Designing an antibody against a Cytomitobacter S1-like domain

The binder covers a surface of the Cytomitobacter S1-like domain-containing protein made of strands and neighboring loops, where hydrophobic side chains lie among polar and charged ones. It is an antibody Fv, with a heavy and a light chain.

Target sequence: MSSTSIQFYGIVESICAGRIIVLLQEEVKTKTKVKENTRIAASLSGRIKNNKIRITIGDKVRLNVNSDNLQKGIIVFREK

Starting design: VH: EVQLQQSGPELVKPGASVKMSCKASGYTFTSNVMHWVKQKPGQGLEWIGYIYPGDGKTKYNEKFKGKATLTSDKSSSTAYMELSSLTSEDSAVYYCARALSADYWGQGTLVTVSA VL: DIVMTQSPATLSVTPGDRVSLSCRASQSVSKLLHWYRQKSHESPRLLIKYANELASGIPSRFSGSGSGSDFTLSINSVEPEDVGVYYCQNSRSAPWTFGSGTKLEIK

All structures and effects on binding described here come from computational prediction, with no laboratory measurement behind them. Numbering runs sequentially along each chain rather than by an antibody scheme. Binder residues are marked heavy or light; all others belong to the target.

1. What does light Y50R do in CDR-L2? Prediction: affinity falls sharply against the starting design. The tyrosine hydrogen-bonds to target E13 and the backbone of N37, and rests against E13 and L23. With arginine, the antibody has no reliable placement, suggesting that a charge complementary to E13 cannot substitute for the ring's fit.

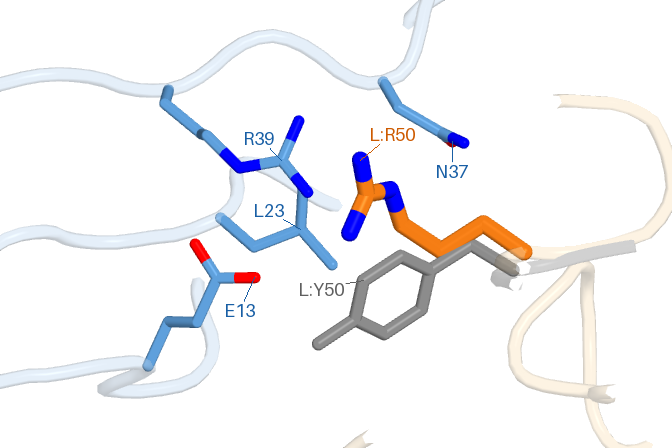
Light Y50R is overlaid on the earlier pose, with the old side chain gray, the new one orange, and target E13, L23, N37 and R39 blue. In every panel, a dashed line is a polar contact in that particular model; some don't hold up in repeat predictions, and the text doesn't count them.

2. How does light R92D, a charge reversal in CDR-L3, fare? Prediction: binding is improved, and this becomes the best design so far. The arginine holds a positive charge near target K60. Aspartate only grazes that lysine here, so relief of repulsion is the likely benefit.

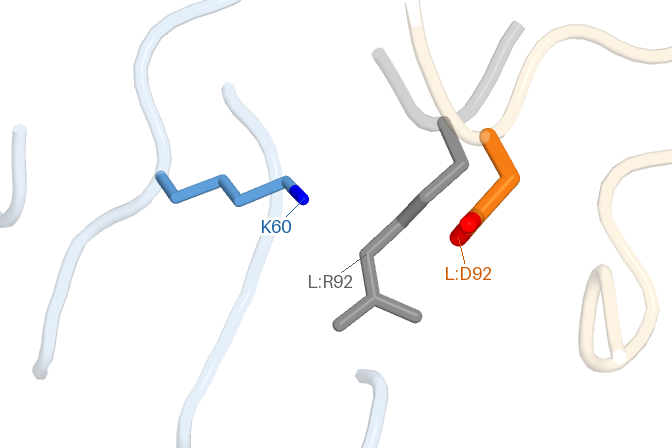
Light R92D is shown beside target K60.

3. What follows from heavy L100Y in CDR-H3? Prediction: binding is reduced, so leucine stays. Leucine lies against target E13 and I57, whereas tyrosine meets I11 and G58. The larger ring seems to trade the original packing for a less suitable arrangement.

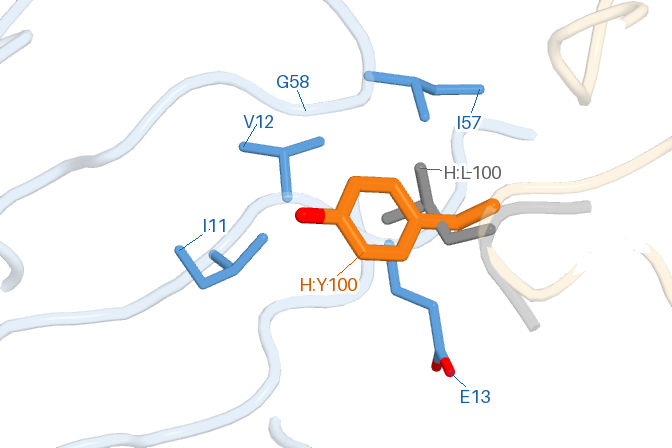
Heavy L100Y appears with target I11, V12, E13, I57 and G58.

4. What is the effect of heavy Y52D in CDR-H2? Prediction: the replacement is very harmful. Tyrosine covers target I15 and I57, and the aspartate variant has no dependable pose. Burying a charge beside these hydrophobic side chains may be too costly.

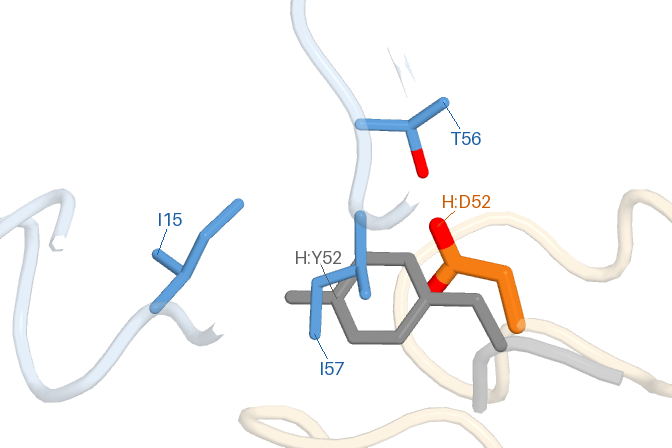
Heavy Y52D is overlaid on the earlier pose near target I15, T56 and I57.

5. How does the interface respond to heavy V33Y in CDR-H1? Prediction: affinity falls steeply. The compact valine sits against target I57. With tyrosine, the binding position becomes uncertain, plausibly because there is no room for a ring.

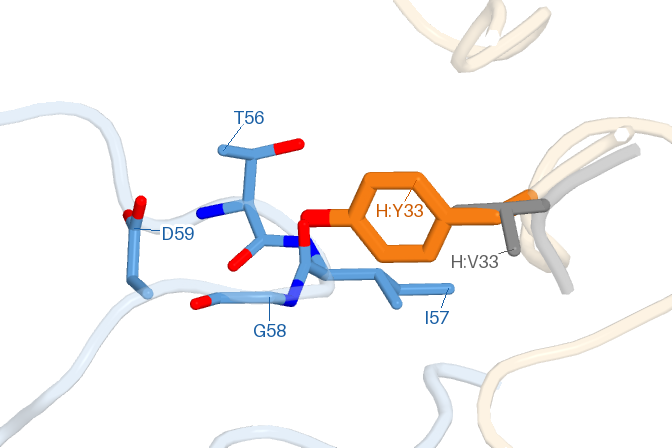
Heavy V33Y is superimposed on the earlier pose with target T56, I57, G58 and D59.

6. What happens with heavy L100T? Prediction: binding is greatly reduced. Leucine's packing against target E13 and I57 gives way to a complex too uncertain to interpret. Threonine is shorter and more polar, so, taken with the tyrosine result, this position appears to suit a medium-sized hydrophobic side chain.

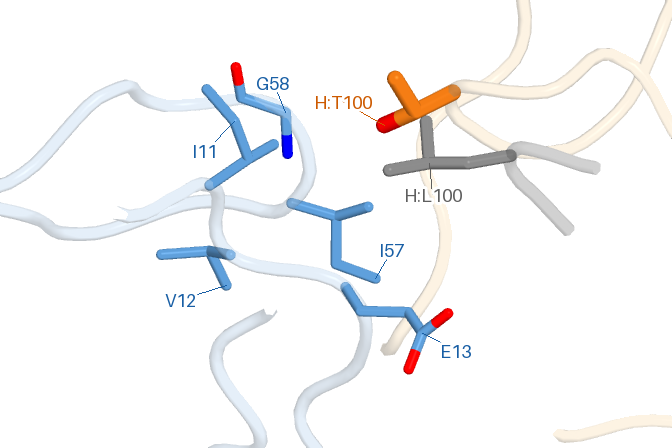
Heavy L100T is drawn with target I11, V12, E13, I57 and G58.

7. What comes of combining heavy T30S/Y52L with light L32I/E53K? Prediction: the set is very harmful and yields no trustworthy pose. Beforehand, heavy T30 in CDR-H1 brushes target I15, heavy Y52 covers I15 and I57, light L32 in CDR-L1 contacts I11, and light E53 in CDR-L2 forms a salt bridge with R39. Lysine could turn that attraction into repulsion, but no single replacement can be blamed.

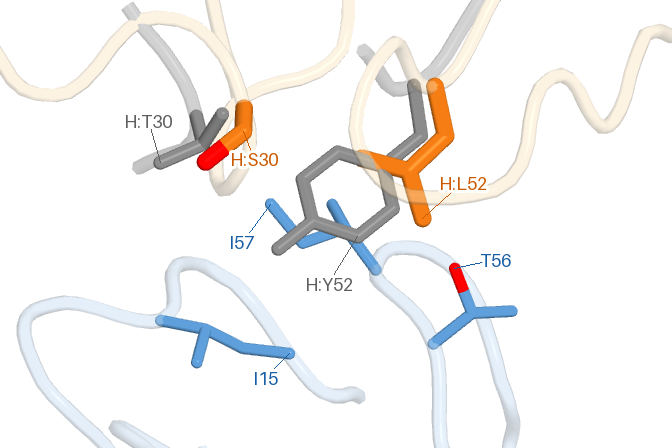
Heavy T30S/Y52L is overlaid on the earlier pose beside target I15, T56 and I57.

8. And heavy V33Y/Y52V/L100S with light Y50R? Prediction: affinity falls far below that of the best design so far. The original residues together contact target E13, I15, L23, N37 and I57, and the variant cannot be placed with confidence. Heavy V33Y and light Y50R are each predicted to be very harmful alone, so little can be inferred about the other two replacements.

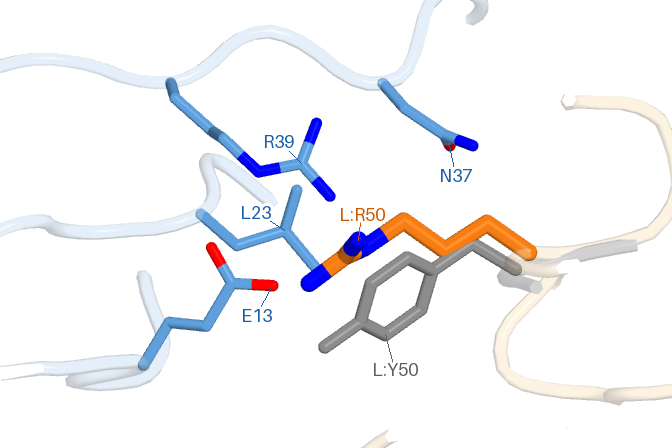
Light Y50R from this combination is laid onto the earlier pose with target E13, L23, N37 and R39.

9. What does heavy Y52N do? Prediction: affinity rises, and the replacement joins light R92D in the best design so far. Asparagine gives up tyrosine's contact with target I15 but keeps I57 and adds a hydrogen bond to T56. Elsewhere, light K31 gains a hydrogen bond to N37. Aspartate is nearly the same size, so the contrast with trial 4 probably reflects the amide's neutrality and ability to donate hydrogen bonds.

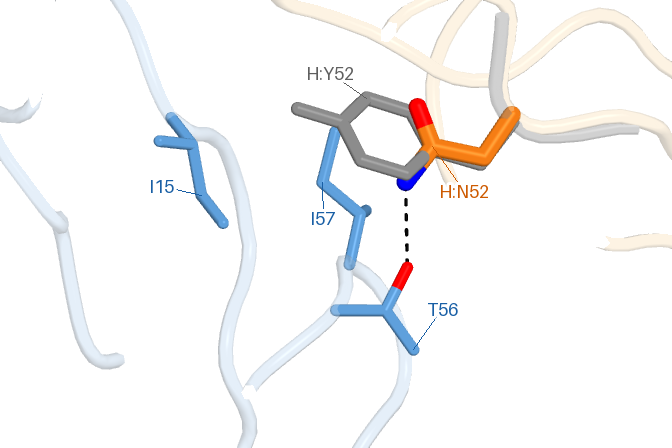
Heavy Y52N is shown with target I15, T56 and I57.

10. How does light N52L fare in CDR-L2? Prediction: binding is essentially unchanged, and the replacement is not kept. Asparagine hydrogen-bonds to target N37, which leucine hardly reaches. That bond seems to be worth little, as is common when water can satisfy the same groups.

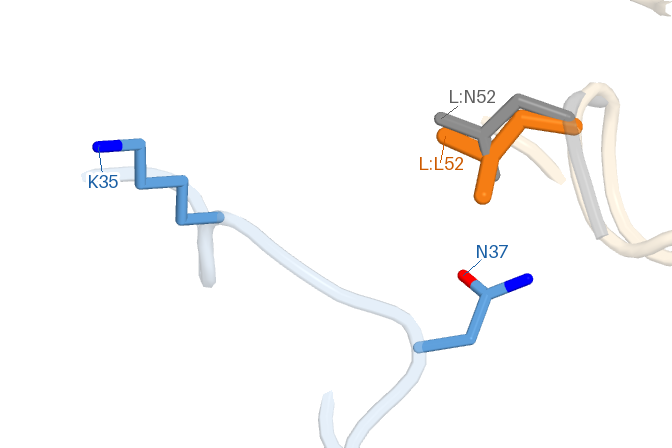
Light N52L appears beside target K35 and N37.

11. What about light E53Q, one position along? Prediction: binding is reduced. Glutamate makes a salt bridge with target R39 and a hydrogen bond to N37. Glutamine manages only a hydrogen bond to R39, and light K31 also loses its bond to N37. Because the two side chains are similar in shape, the negative charge is probably what matters.

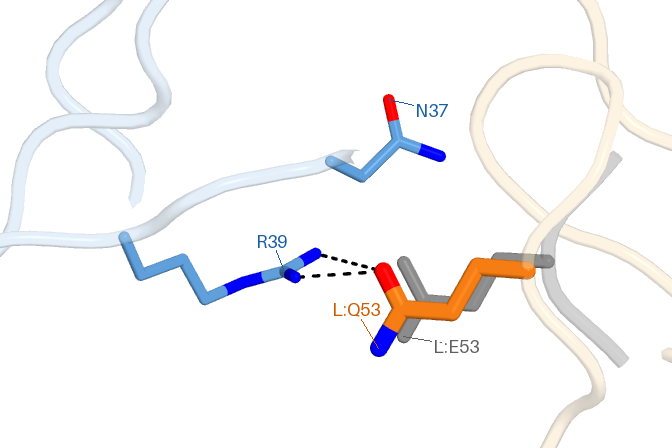
Light E53Q is drawn with target N37 and R39.

12. What follows from light N52D? Prediction: the replacement is harmless but offers no clear gain, so asparagine stays. Both side chains hydrogen-bond to target N37. Together with the leucine result, this suggests a tolerant position.

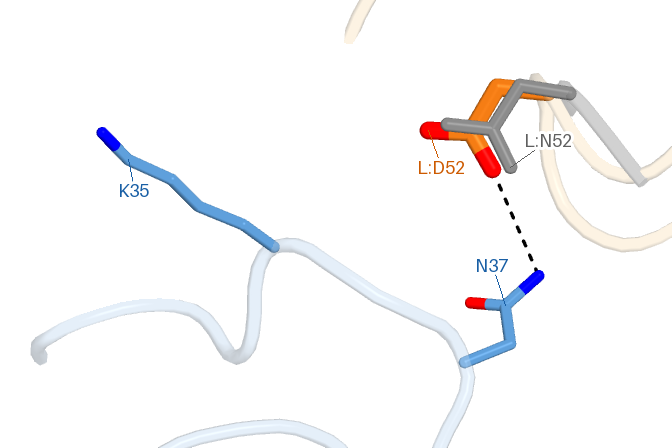
Light N52D is shown near target K35 and N37.

13. How does heavy N32L/K57R fare together with light K49L/W96F? Prediction: binding is improved, and all four enter the best design so far. In CDR-H1, heavy L32 settles against target S14, where asparagine only skims E13, S14 and I57. Light K49L, in the framework, removes a positive charge near R39, leaving faint contact with N37 and R39. Heavy K57R in CDR-H2 stays against T56, with its charge now near target R54 instead of R78. Light position 96 in CDR-L3 has no consistent target contact before or after. Meanwhile, heavy L100 loses its packing against E13, and light N52 its bond to N37. New packing and less repulsion may outweigh those losses, but none of the four is tested alone.

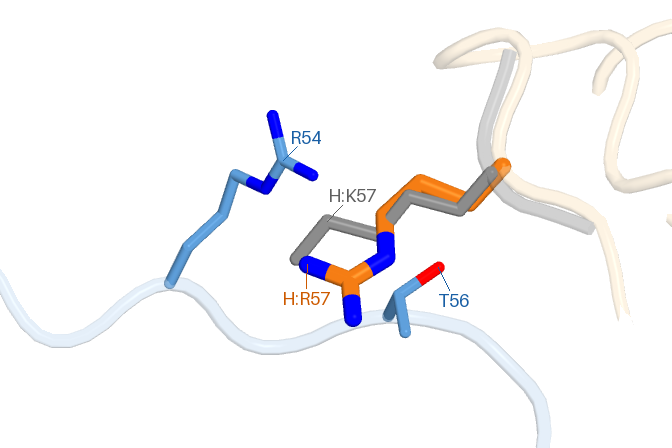
Heavy K57R appears with target R54 and T56.

14. What is the effect of heavy D55Q in CDR-H2? Prediction: affinity falls. Aspartate hydrogen-bonds to target T56, while glutamine merely leans on it, and heavy N52 loses its own bond to T56. The short acidic side chain may hold this loop where both bonds can form.

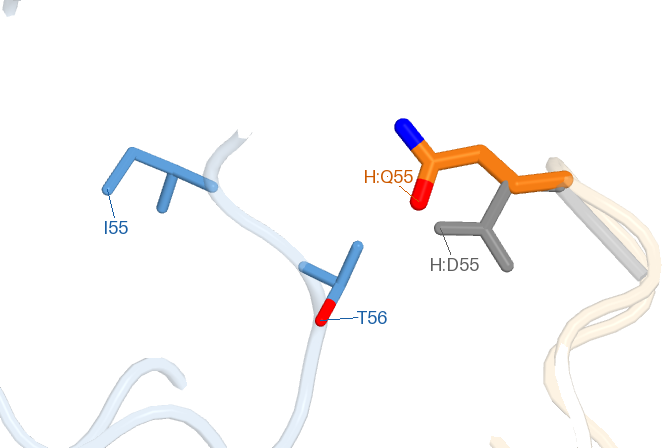
Heavy D55Q is drawn beside target I55 and T56.

15. What happens with light Y50Q? Prediction: it is expected to reduce affinity greatly. Glutamine still lies against target L23 and N37, but tyrosine's hydrogen bonds to E13 and the N37 backbone are gone. Being polar is apparently insufficient without the reach and rigidity to position those bonds.

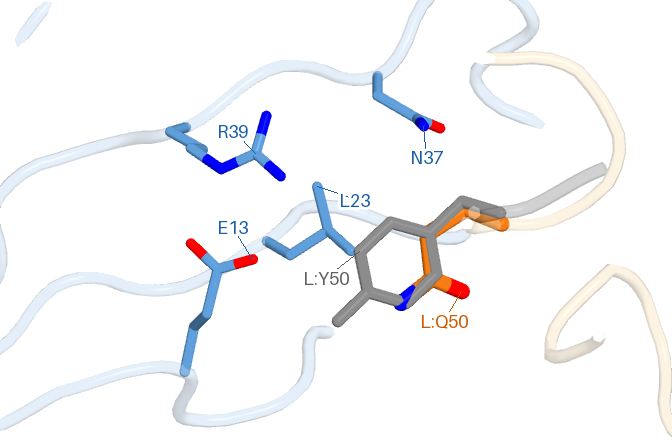
Light Y50Q is shown among target E13, L23, N37 and R39.

16. What results from heavy Y50K/D55L/R57L with light Y50W? Prediction: binding is greatly reduced. In CDR-H2, heavy Y50 only brushes target I57 and G58, and lysine brushes just I57. Heavy D55L loses the hydrogen bond to T56, while heavy R57L keeps its T56 contact and removes a positive charge near R54. Light Y50W retains packing against L23 but loses the bonds to E13 and N37. Heavy L32 also comes off S14, and heavy N52 off I57. The missing hydrogen bonds echo trials 14 and 15 and may explain the loss, though the replacements cannot be separated.

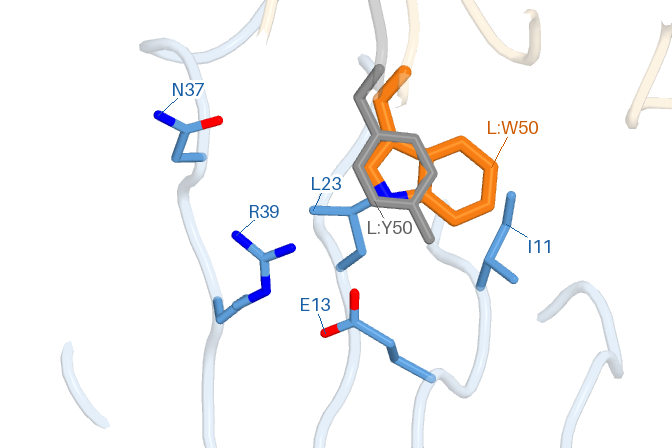
Light Y50W appears with target I11, E13, L23, N37 and R39.

The best design overall comes from trial 13 and carries heavy N32L/Y52N/K57R and light K49L/R92D/W96F. Its predicted binding is greatly improved over the start, and its interface is modelled with confidence. In this complex, light D92 reaches target K60 with both a salt bridge and a backbone hydrogen bond.

Final design: VH: EVQLQQSGPELVKPGASVKMSCKASGYTFTSLVMHWVKQKPGQGLEWIGYINPGDGRTKYNEKFKGKATLTSDKSSSTAYMELSSLTSEDSAVYYCARALSADYWGQGTLVTVSA VL: DIVMTQSPATLSVTPGDRVSLSCRASQSVSKLLHWYRQKSHESPRLLILYANELASGIPSRFSGSGSGSDFTLSINSVEPEDVGVYYCQNSDSAPFTFGSGTKLEIK

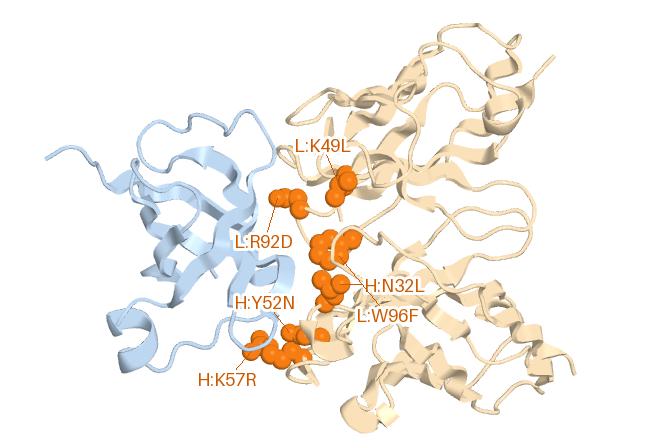
The whole final complex shows the target in pale blue and the binder in pale orange, with side chains that differ from the start as orange spheres.

On the light chain, the predictions favor tyrosine at position 50, linking target E13, L23 and N37, and acidic side chains at positions 53 and 92, facing R39 and K60. Light position 52 accepts varied chemistry. On the heavy chain, they favor compact valine at 33 and leucine at 100 against target I57, with asparagine at 52 and aspartate at 55 hydrogen-bonding to T56. Leucines at heavy 32 and light 49 are supported only as part of a group.

The predictions argue against a positive charge facing target K60, neutralizing light E53, and replacing light Y50. Around target I57, they disfavor bulky rings at heavy 33 or 100, a small polar side chain at heavy 100, and a negative charge at heavy 52.